Side-chain replacements in a nanobody against a GOLD domain-containing protein

The target was a GOLD domain-containing protein from Christiangramia, possibly just one domain of it.

Target sequence: MRTSLNLLFIALFVLMNVSCNEDDVETDCITGEVALIDKVEAPETAMVNETVSIDVTFLIKNTCGSFTDFKESSTEEGKIIEVLVAYFGCNCAQAIKKDTRTYEFTPRSAGVYQLNFRSSTNELITINIEVTEQS

Starting nanobody (VHH): EVQLVESGGGLVQPGGSLRLSCVGSGRTVGEMENGWYRQAPGQEPEFLARINPFDIPEYADSVKGRFTISRDLAKSTVYLQMDYLKPEDTAVYYCNADTEINWNFAWGQGTQVTVSS

Predicted structure:
């Protein structure tokens, strides 16, 4: 009798504390990261008020991955651009693929624009674009 | 570990408004960049808005003027106010946070918004 009552209290306590267990992985299978960049293709020159298109090729590590956006940040050393990817799903084929998306900006003044694309944790791919006034 | 939970989704008529909430781990909401994304069935995820630790927002062109990101640090909560909703705004809405660990982002599980008459 005592042993059965103790088991009931333990079982009830366990049930009350298990409601948020990590066992339901399917509803929590969303992750995101900064993607590794394979290459960046940009023009060497452009004109003021003309949109510049830069093709960025990056890696997606499995079949659940999708490009979400480019993220810009400013540092003492210039603008840093990162590719963000999100992974939706728990059952993803482990097949690395490459995707290419276009980063665009429209310069409003002449000058040399330095754009730093973060290719990995410790590496940047630096692009310099000489922007001139239209005649 | 950063954990995020979205709420405030639901059914709304065209032209209506909703405010989404994203409750996160303590000070991480105030110390990290937070964002809102959505995904309609069969579509890629779409960036909507982000807010940096200095309260400077950025918006996608598709929602600028209709959506407003904000936060309440005392409640560890990020908000997305959505006004003038359209049927094409129907999607699952997700919040995320930059975890600063290996450039990974934490994401919530999503909340459904349906705009239909």
């Amino acid at each position: 009798m005592r042993t059965s009552l103790n088991l009931l209290f333990i079982a009830l306590f366990v049930l009350m504390n298990v409601s948020c267990n990590e066992d339901d992985v399917e509803t929590d299978c969303i992750t995101g990261e900064v993607a590794l960049i394979d290459k960046v293709e940009a023009p060497e020159t452009a004109m003021v008020n003309e949109t510049v298109s830069i093709d960025v090729t990056f890696l997606i590590k499995n079949t659940c991955g999708s490009f979400t956006d480019f993220k810009e940040s400013s540092t003492e050393e210039g603008k840093i651009i990162e590719v963000l990817v999100a992974y939706f799903g728990c059952n993803c084929a482990q097949a690395i693929k490459k995707d290419t998306r276009t980063y665009e900006f429209t310069p409003r003044s002449a000058g040399v624009y330095q754009l730093n694309f973060r290719s990995s944790t410790n590496e940047l791919i630096t692009i310099n674009i000489e922007v001139t006034e239209q005649s | 570990e950063v954990q995020l939970v979205e709420s405030g989704g639901g059914l709304v008529q065209p032209g209506g408004s909703l405010r989404l909430s994203c409750v996160g781990s303590g000070r991480t909401v105030g110390e990290m960049e937070n964002g809102w994304y959505r995904q309609a069935p069969g579509q890629e995820p779409e960036f909507l808005a982000r807010i940096n630790p200095f309260d400077i927002p950025e918006y996608a062109d598709s929602v600028k003027g209709r959506f407003t990101i904000s936060r309440d640090l005392a409640k560890s909560t990020v908000y997305l106010q959505m006004d003038y909703l359209k049927p094409e705004d129907t999607a699952v809405y997700y919040c995320n946070a930059d975890t600063e660990i290996n450039w990974n982002f934490a994401w919530g599980q999503g909340t459904q918004v349906t705009v239909s008459s």

Residues are numbered sequentially along each chain, not by an antibody scheme. All structures were generated by modelling, and the effects on binding were predicted from them rather than measured.

The starting nanobody lay against the target's strands, using its framework as well as its CDR loops. In CDR3, Trp103 and Phe105 covered a patch including target Gly32, Val34 and Leu84. Framework residues Tyr37, Pro45, Tyr94 and Trp107 rested on a surface formed by target Ile30, Thr68, Ala86 and Phe88. Binder Glu33 and Asp98 formed salt bridges with target Lys71, binder Arg50 with target Asp69, and binder Glu44 with target Arg101. Each mutant was made from, and compared with, the best design so far, called the template.

Mutant 1. E33I/F105A replaced CDR1 Glu33, a partner of target Lys71, and CDR3 Phe105, which lay on target Gly32 and Leu84. The modelled interaction got much weaker, and no reliable pose emerged. Isoleucine cannot form a salt bridge and alanine covers far less surface than a ring, so either replacement could have been responsible.

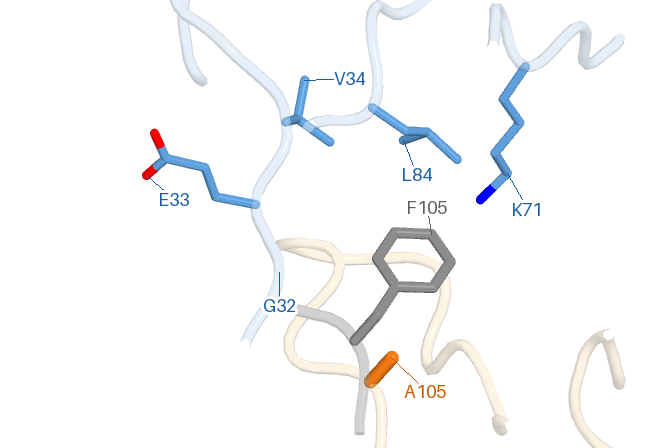
F105A is shown with target Gly32, Val34 and Leu84 in blue, the old side chain in gray and the new one in orange. Each close-up shows one of several predicted models, with close polar atoms joined by dashes; some don't hold up in repeat predictions, and the text doesn't count them.

Mutant 2. N104D/F105D altered neighbors in CDR3: Asn104, which only grazed target Gly32, and Phe105, on Gly32 and Leu84. This was a far poorer predicted binder, and it could not be placed with confidence. Two carboxylates probably suited neither the nonpolar patch nor the nearby target Glu33.

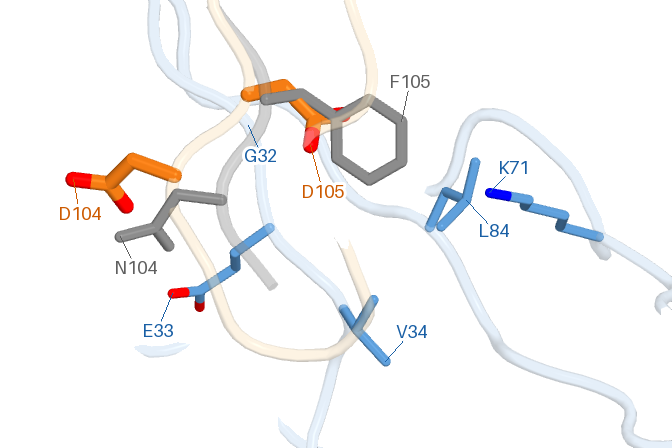
F105D and N104D are laid onto the template's pose near target Gly32, Glu33 and Leu84.

Mutant 3. E33S/R50K/N102D/N104F changed Glu33 and CDR2 Arg50, which paired with target Lys71 and Asp69, plus two CDR3 asparagines in marginal contact with target Thr121 and Gly32. The combination was expected to hurt badly. Its position on the target was uncertain. Serine has no charge and lysine offers fewer hydrogen bonds than arginine, so both salt bridges may have suffered.

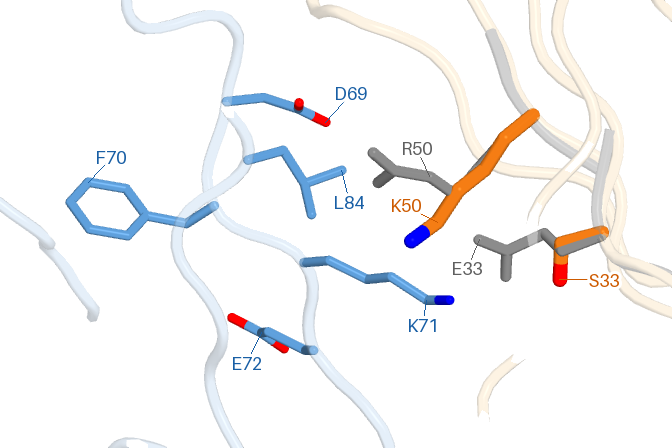
R50K and E33S are superimposed on the template's pose beside target Asp69 and Lys71.

Mutant 4. D98L removed a CDR3 aspartate that formed a salt bridge with target Lys71. It was predicted to be helpful, and the mutant became the template. Leu98 made no consistent target contact, so new packing did not explain the gain. With binder Glu33 already serving Lys71, the aspartate may have cost more to shield from water than its bridge returned.

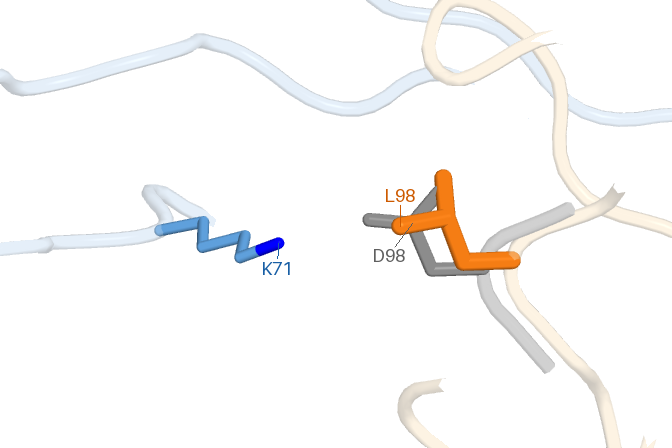
D98L is shown with target Lys71.

Mutant 5. E33K/R50K/W103Y/F105Y changed the partners of target Lys71 and Asp69, along with Trp103, on target Val34, Arg118, Ser120 and Thr121, and Phe105, on Gly32 and Leu84. Predicted binding fell sharply, and the model found no dependable arrangement. Lys33 would have faced the like charge of target Lys71, a plausible cause, though the other replacements could have contributed.

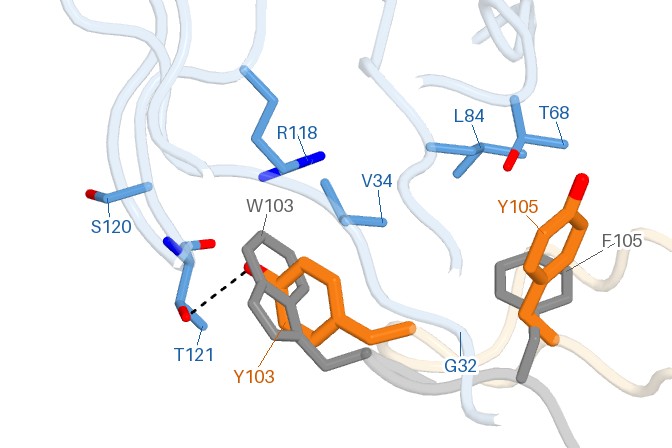
W103Y and F105Y appear with target Gly32, Val34, Leu84 and Arg118.

Mutant 6. E33Y/R50W/W103N/N104S replaced the same charged pair, Trp103 over target Val34 and Arg118, and Asn104, which brushed target Gly32 and Glu33. The result was a much poorer predicted binder with no trustworthy pose. Aromatic rings could not supply the salt bridges to Lys71 and Asp69, and asparagine offered Val34 little nonpolar surface; these losses probably added up.

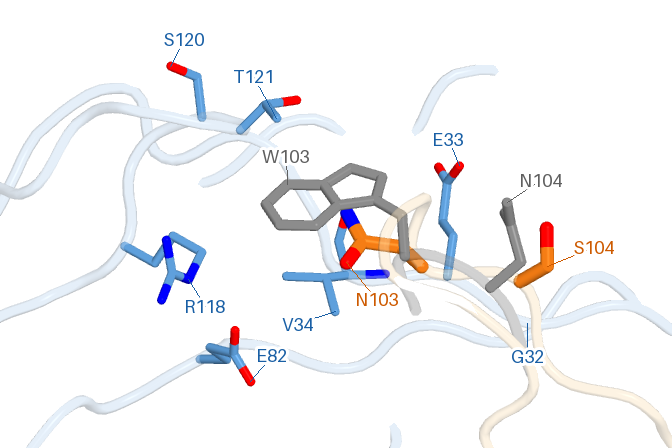
W103N and N104S are overlaid on the template's pose near target Glu33, Val34 and Arg118.

Mutant 7. F105I changed only Phe105, which packed against target Gly32 and Leu84 and made a backbone hydrogen bond to Gly32. The modelled interaction got weaker. Ile105 kept these contacts and also touched target Glu33, but binder Trp107 lost its contact with target Phe88. In this template, a branched side chain may have seated the neighboring framework less well than the ring did.

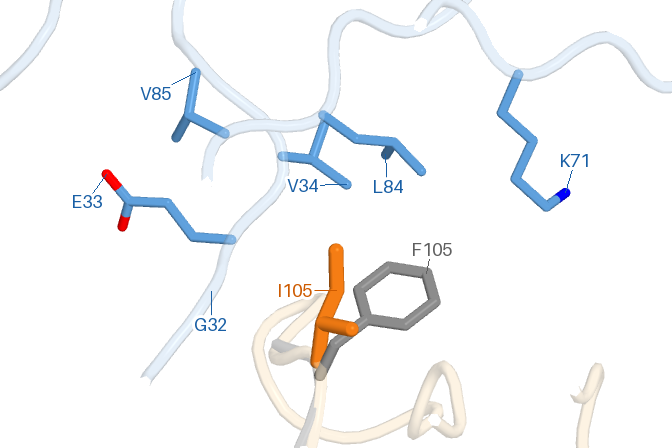
F105I is shown with target Gly32, Glu33 and Leu84.

Mutant 8. E33M/R50N/N104Y/F105R replaced the partners of target Lys71 and Asp69, the lightly engaged Asn104, and Phe105 on Gly32 and Leu84. Together they were predicted to be very harmful. The binding geometry was left unresolved. Neutralizing both salt-bridging residues while adding charge over Leu84 was a likely cause, but no single replacement could be blamed.

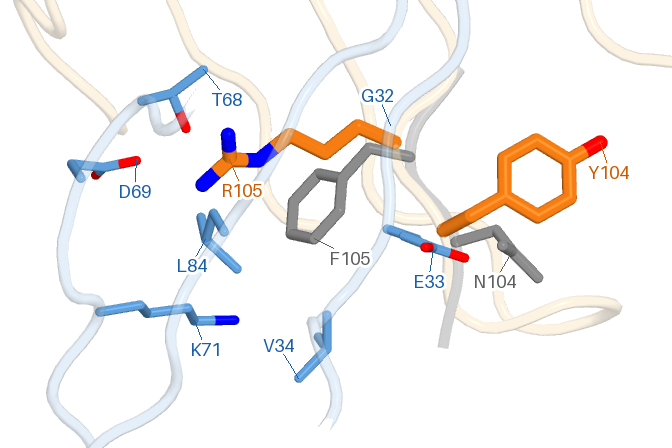
F105R and N104Y are placed on the template's pose by target Gly32, Glu33 and Leu84.

Mutant 9. W103L shrank the CDR3 residue that spread across target Val34, Arg118, Ser120 and Thr121. This mutant was a better predicted binder and took over as the template. Leu103 still packed against Val34 and Arg118, and its backbone now hydrogen-bonded to that of Val34. The smaller nonpolar side chain may have let CDR3 settle closer to the target strand, extending the backbone pairing already present at Gly32.

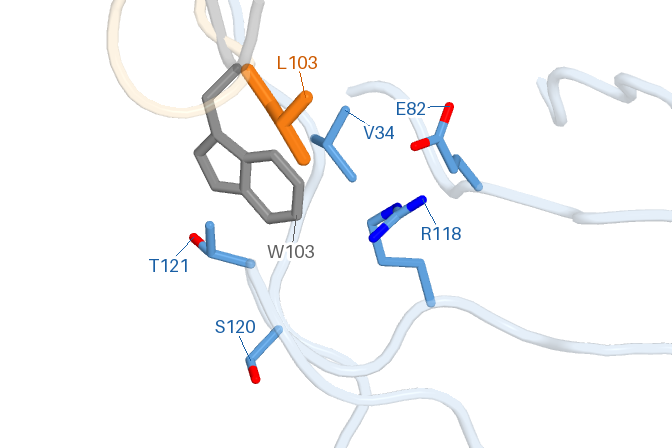
W103L is drawn with target Val34, Arg118, Ser120 and Thr121.

Mutant 10. L98Q put a polar amide in place of Leu98, which now just reached target Lys71. The replacement was predicted to be harmless but no improvement, so leucine stayed. Gln98 made equally little contact, while binder Trp107 picked up target Thr68. This suggested that the earlier gain at position 98 came from losing aspartate more than from adding a hydrophobic group.

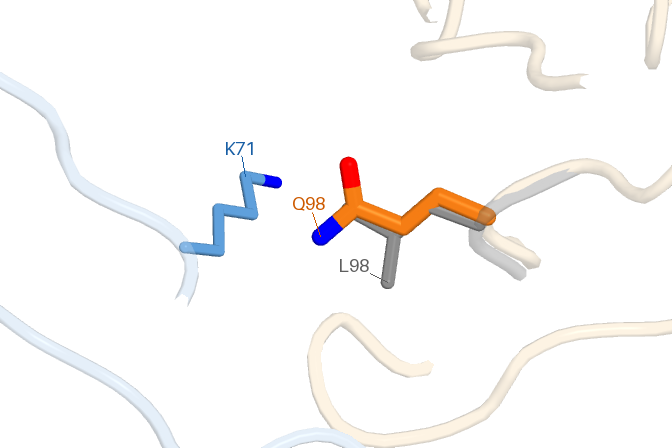
L98Q is shown beside target Lys71.

Mutant 11. F105Q replaced the ring lying on target Gly32, Glu33 and Leu84. It was expected to hurt. Gln105 touched only Gly32, the backbone hydrogen bonds to target Gly32 and Val34 both disappeared, and binder Glu33 stopped packing against target Lys71. Nonpolar contact with Leu84 probably helped hold this stretch of CDR3 against the strand.

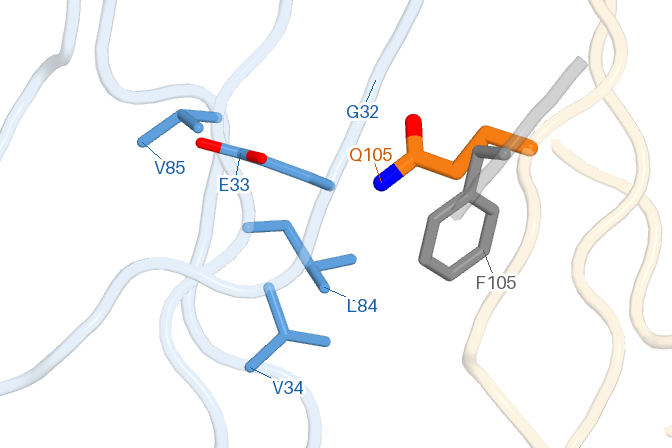
F105Q appears with target Gly32, Glu33, Val34 and Leu84.

Mutant 12. N104K/F105I changed Asn104, at the fringe of target Gly32 and Glu33, and Phe105, which covered those residues and Leu84. The modelled interaction got stronger, and both replacements entered the template. Lys104 formed a salt bridge with target Glu33, despite lying near the positive Lys61. Ile105 preserved the packing and backbone bond, and binder Leu98 packed against target Lys71. F105I alone had been unfavorable in mutant 7, so the new lysine, the Leu103 acquired since, or both may have changed how isoleucine fitted.

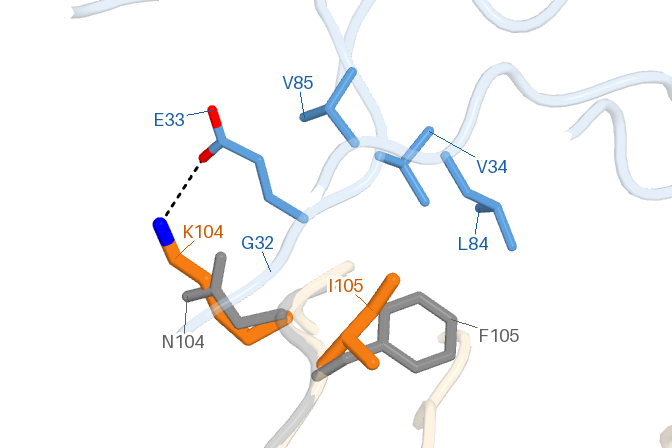
F105I and N104K are shown with target Gly32, Glu33 and Leu84.

Mutant 13. E31T/E33D/F54E/P57T altered CDR1 and CDR2, where only Glu33, the partner of target Lys71, had a lasting contact among the residues replaced. The set was expected to help and was carried forward. Asp33 retained both the salt bridge and the packing, showing that a shorter acid could reach. The other new residues stayed clear of the target, and the contacts did not account for the gain.

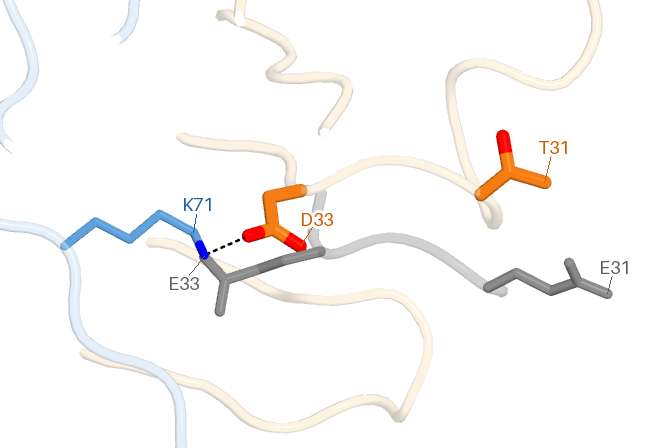
E33D and E31T are drawn with target Lys71.

Mutant 14. V29I/G30S/N102T/K104L changed Val29, Gly30 and Asn102, none in steady contact, and Lys104, which in this template only skimmed target Gly32 and Glu33. Predicted binding was essentially unchanged, and the template was kept. Leu104 touched just as lightly, while binder Glu100 no longer sat close to the like-charged target Glu82. The lysine's salt bridge therefore seemed intermittent and perhaps dispensable, although the other replacements could have masked a loss.

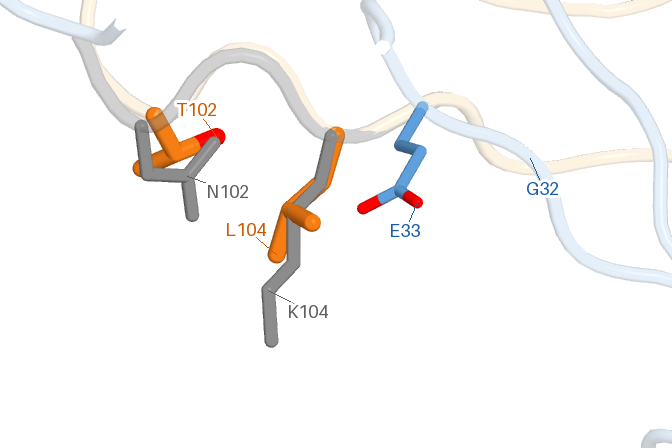
K104L and N102T are shown with target Gly32 and Glu33.

Mutant 15. G30S/D55G/T99D/N102T changed residues in all three CDRs, none of which engaged the target consistently. A better predicted binder resulted, and it became the template. The new residues made no steady contacts either. An indirect effect on loop shape was possible, but the interface offered no explanation.

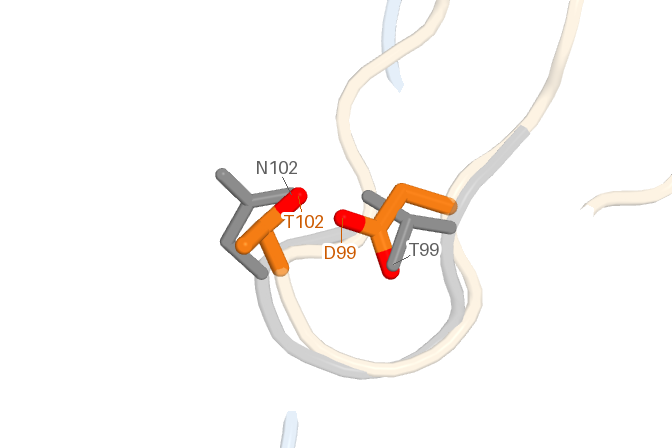
N102T and T99D are shown, with no target residue near enough to draw.

Mutant 16. I105R introduced a long, charged side chain where Ile105 rested on target Gly32, Glu33 and Leu84. It was predicted to be harmful and was not kept. Arg105 retained those contacts and added a salt bridge to target Asp69 and hydrogen bonds to Thr68 and the Val85 backbone. Binder Arg50 and Trp107 also gained hydrogen bonds, while binder Glu44 left target Ser66. Burying a charge near Leu84, with Asp69 already paired to Arg50, may have cost more than the added bonds repaid.

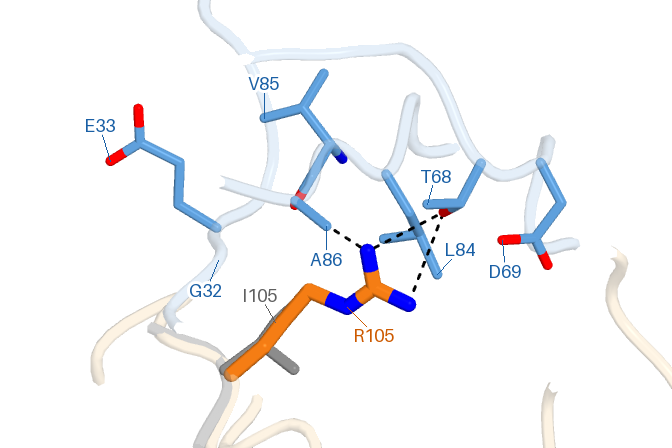
I105R is shown with target Gly32, Thr68, Asp69, Leu84 and Val85.

The best design was mutant 15, a far better predicted binder than the start, with a confidently modelled interface. It carried G30S/E31T/E33D/F54E/D55G/P57T/D98L/T99D/N102T/W103L/N104K/F105I.

Final sequence: EVQLVESGGGLVQPGGSLRLSCVGSGRTVSTMDNGWYRQAPGQEPEFLARINPEGITEYADSVKGRFTISRDLAKSTVYLQMDYLKPEDTAVYYCNALDEITLKIAWGQGTQVTVSS

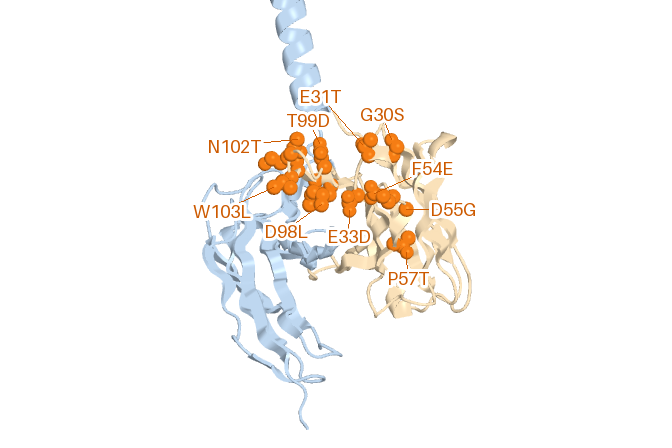
The final complex shows the target in pale blue, the binder in pale orange and the side chains that differ from the start as orange spheres.

The predictions favored a CDR3 that paired its backbone with target Gly32 and Val34, held there by nonpolar side chains. Leucine did better than tryptophan at binder position 103. Position 105, over target Leu84, took phenylalanine or, depending on its neighbors, isoleucine. Position 104 was more permissive: lysine could pair with target Glu33, but leucine was tolerated too. Position 98, near target Lys71, preferred an uncharged residue to aspartate.

Every well-placed design also had an acid at binder position 33 for target Lys71 and arginine at 50 for target Asp69, though neither was tested alone. In the final model, binder Glu100 shared Lys71. Framework Tyr37, Pro45, Phe47, Tyr94 and Trp107 covered target Ile30, Thr68, Asp69 and Phe88, and binder Glu44 paired with target Arg101; these framework residues were never varied. The predictions argued against polar or charged side chains at 105, even ones that added hydrogen bonds, and against combinations that removed the acid at 33 or the arginine at 50.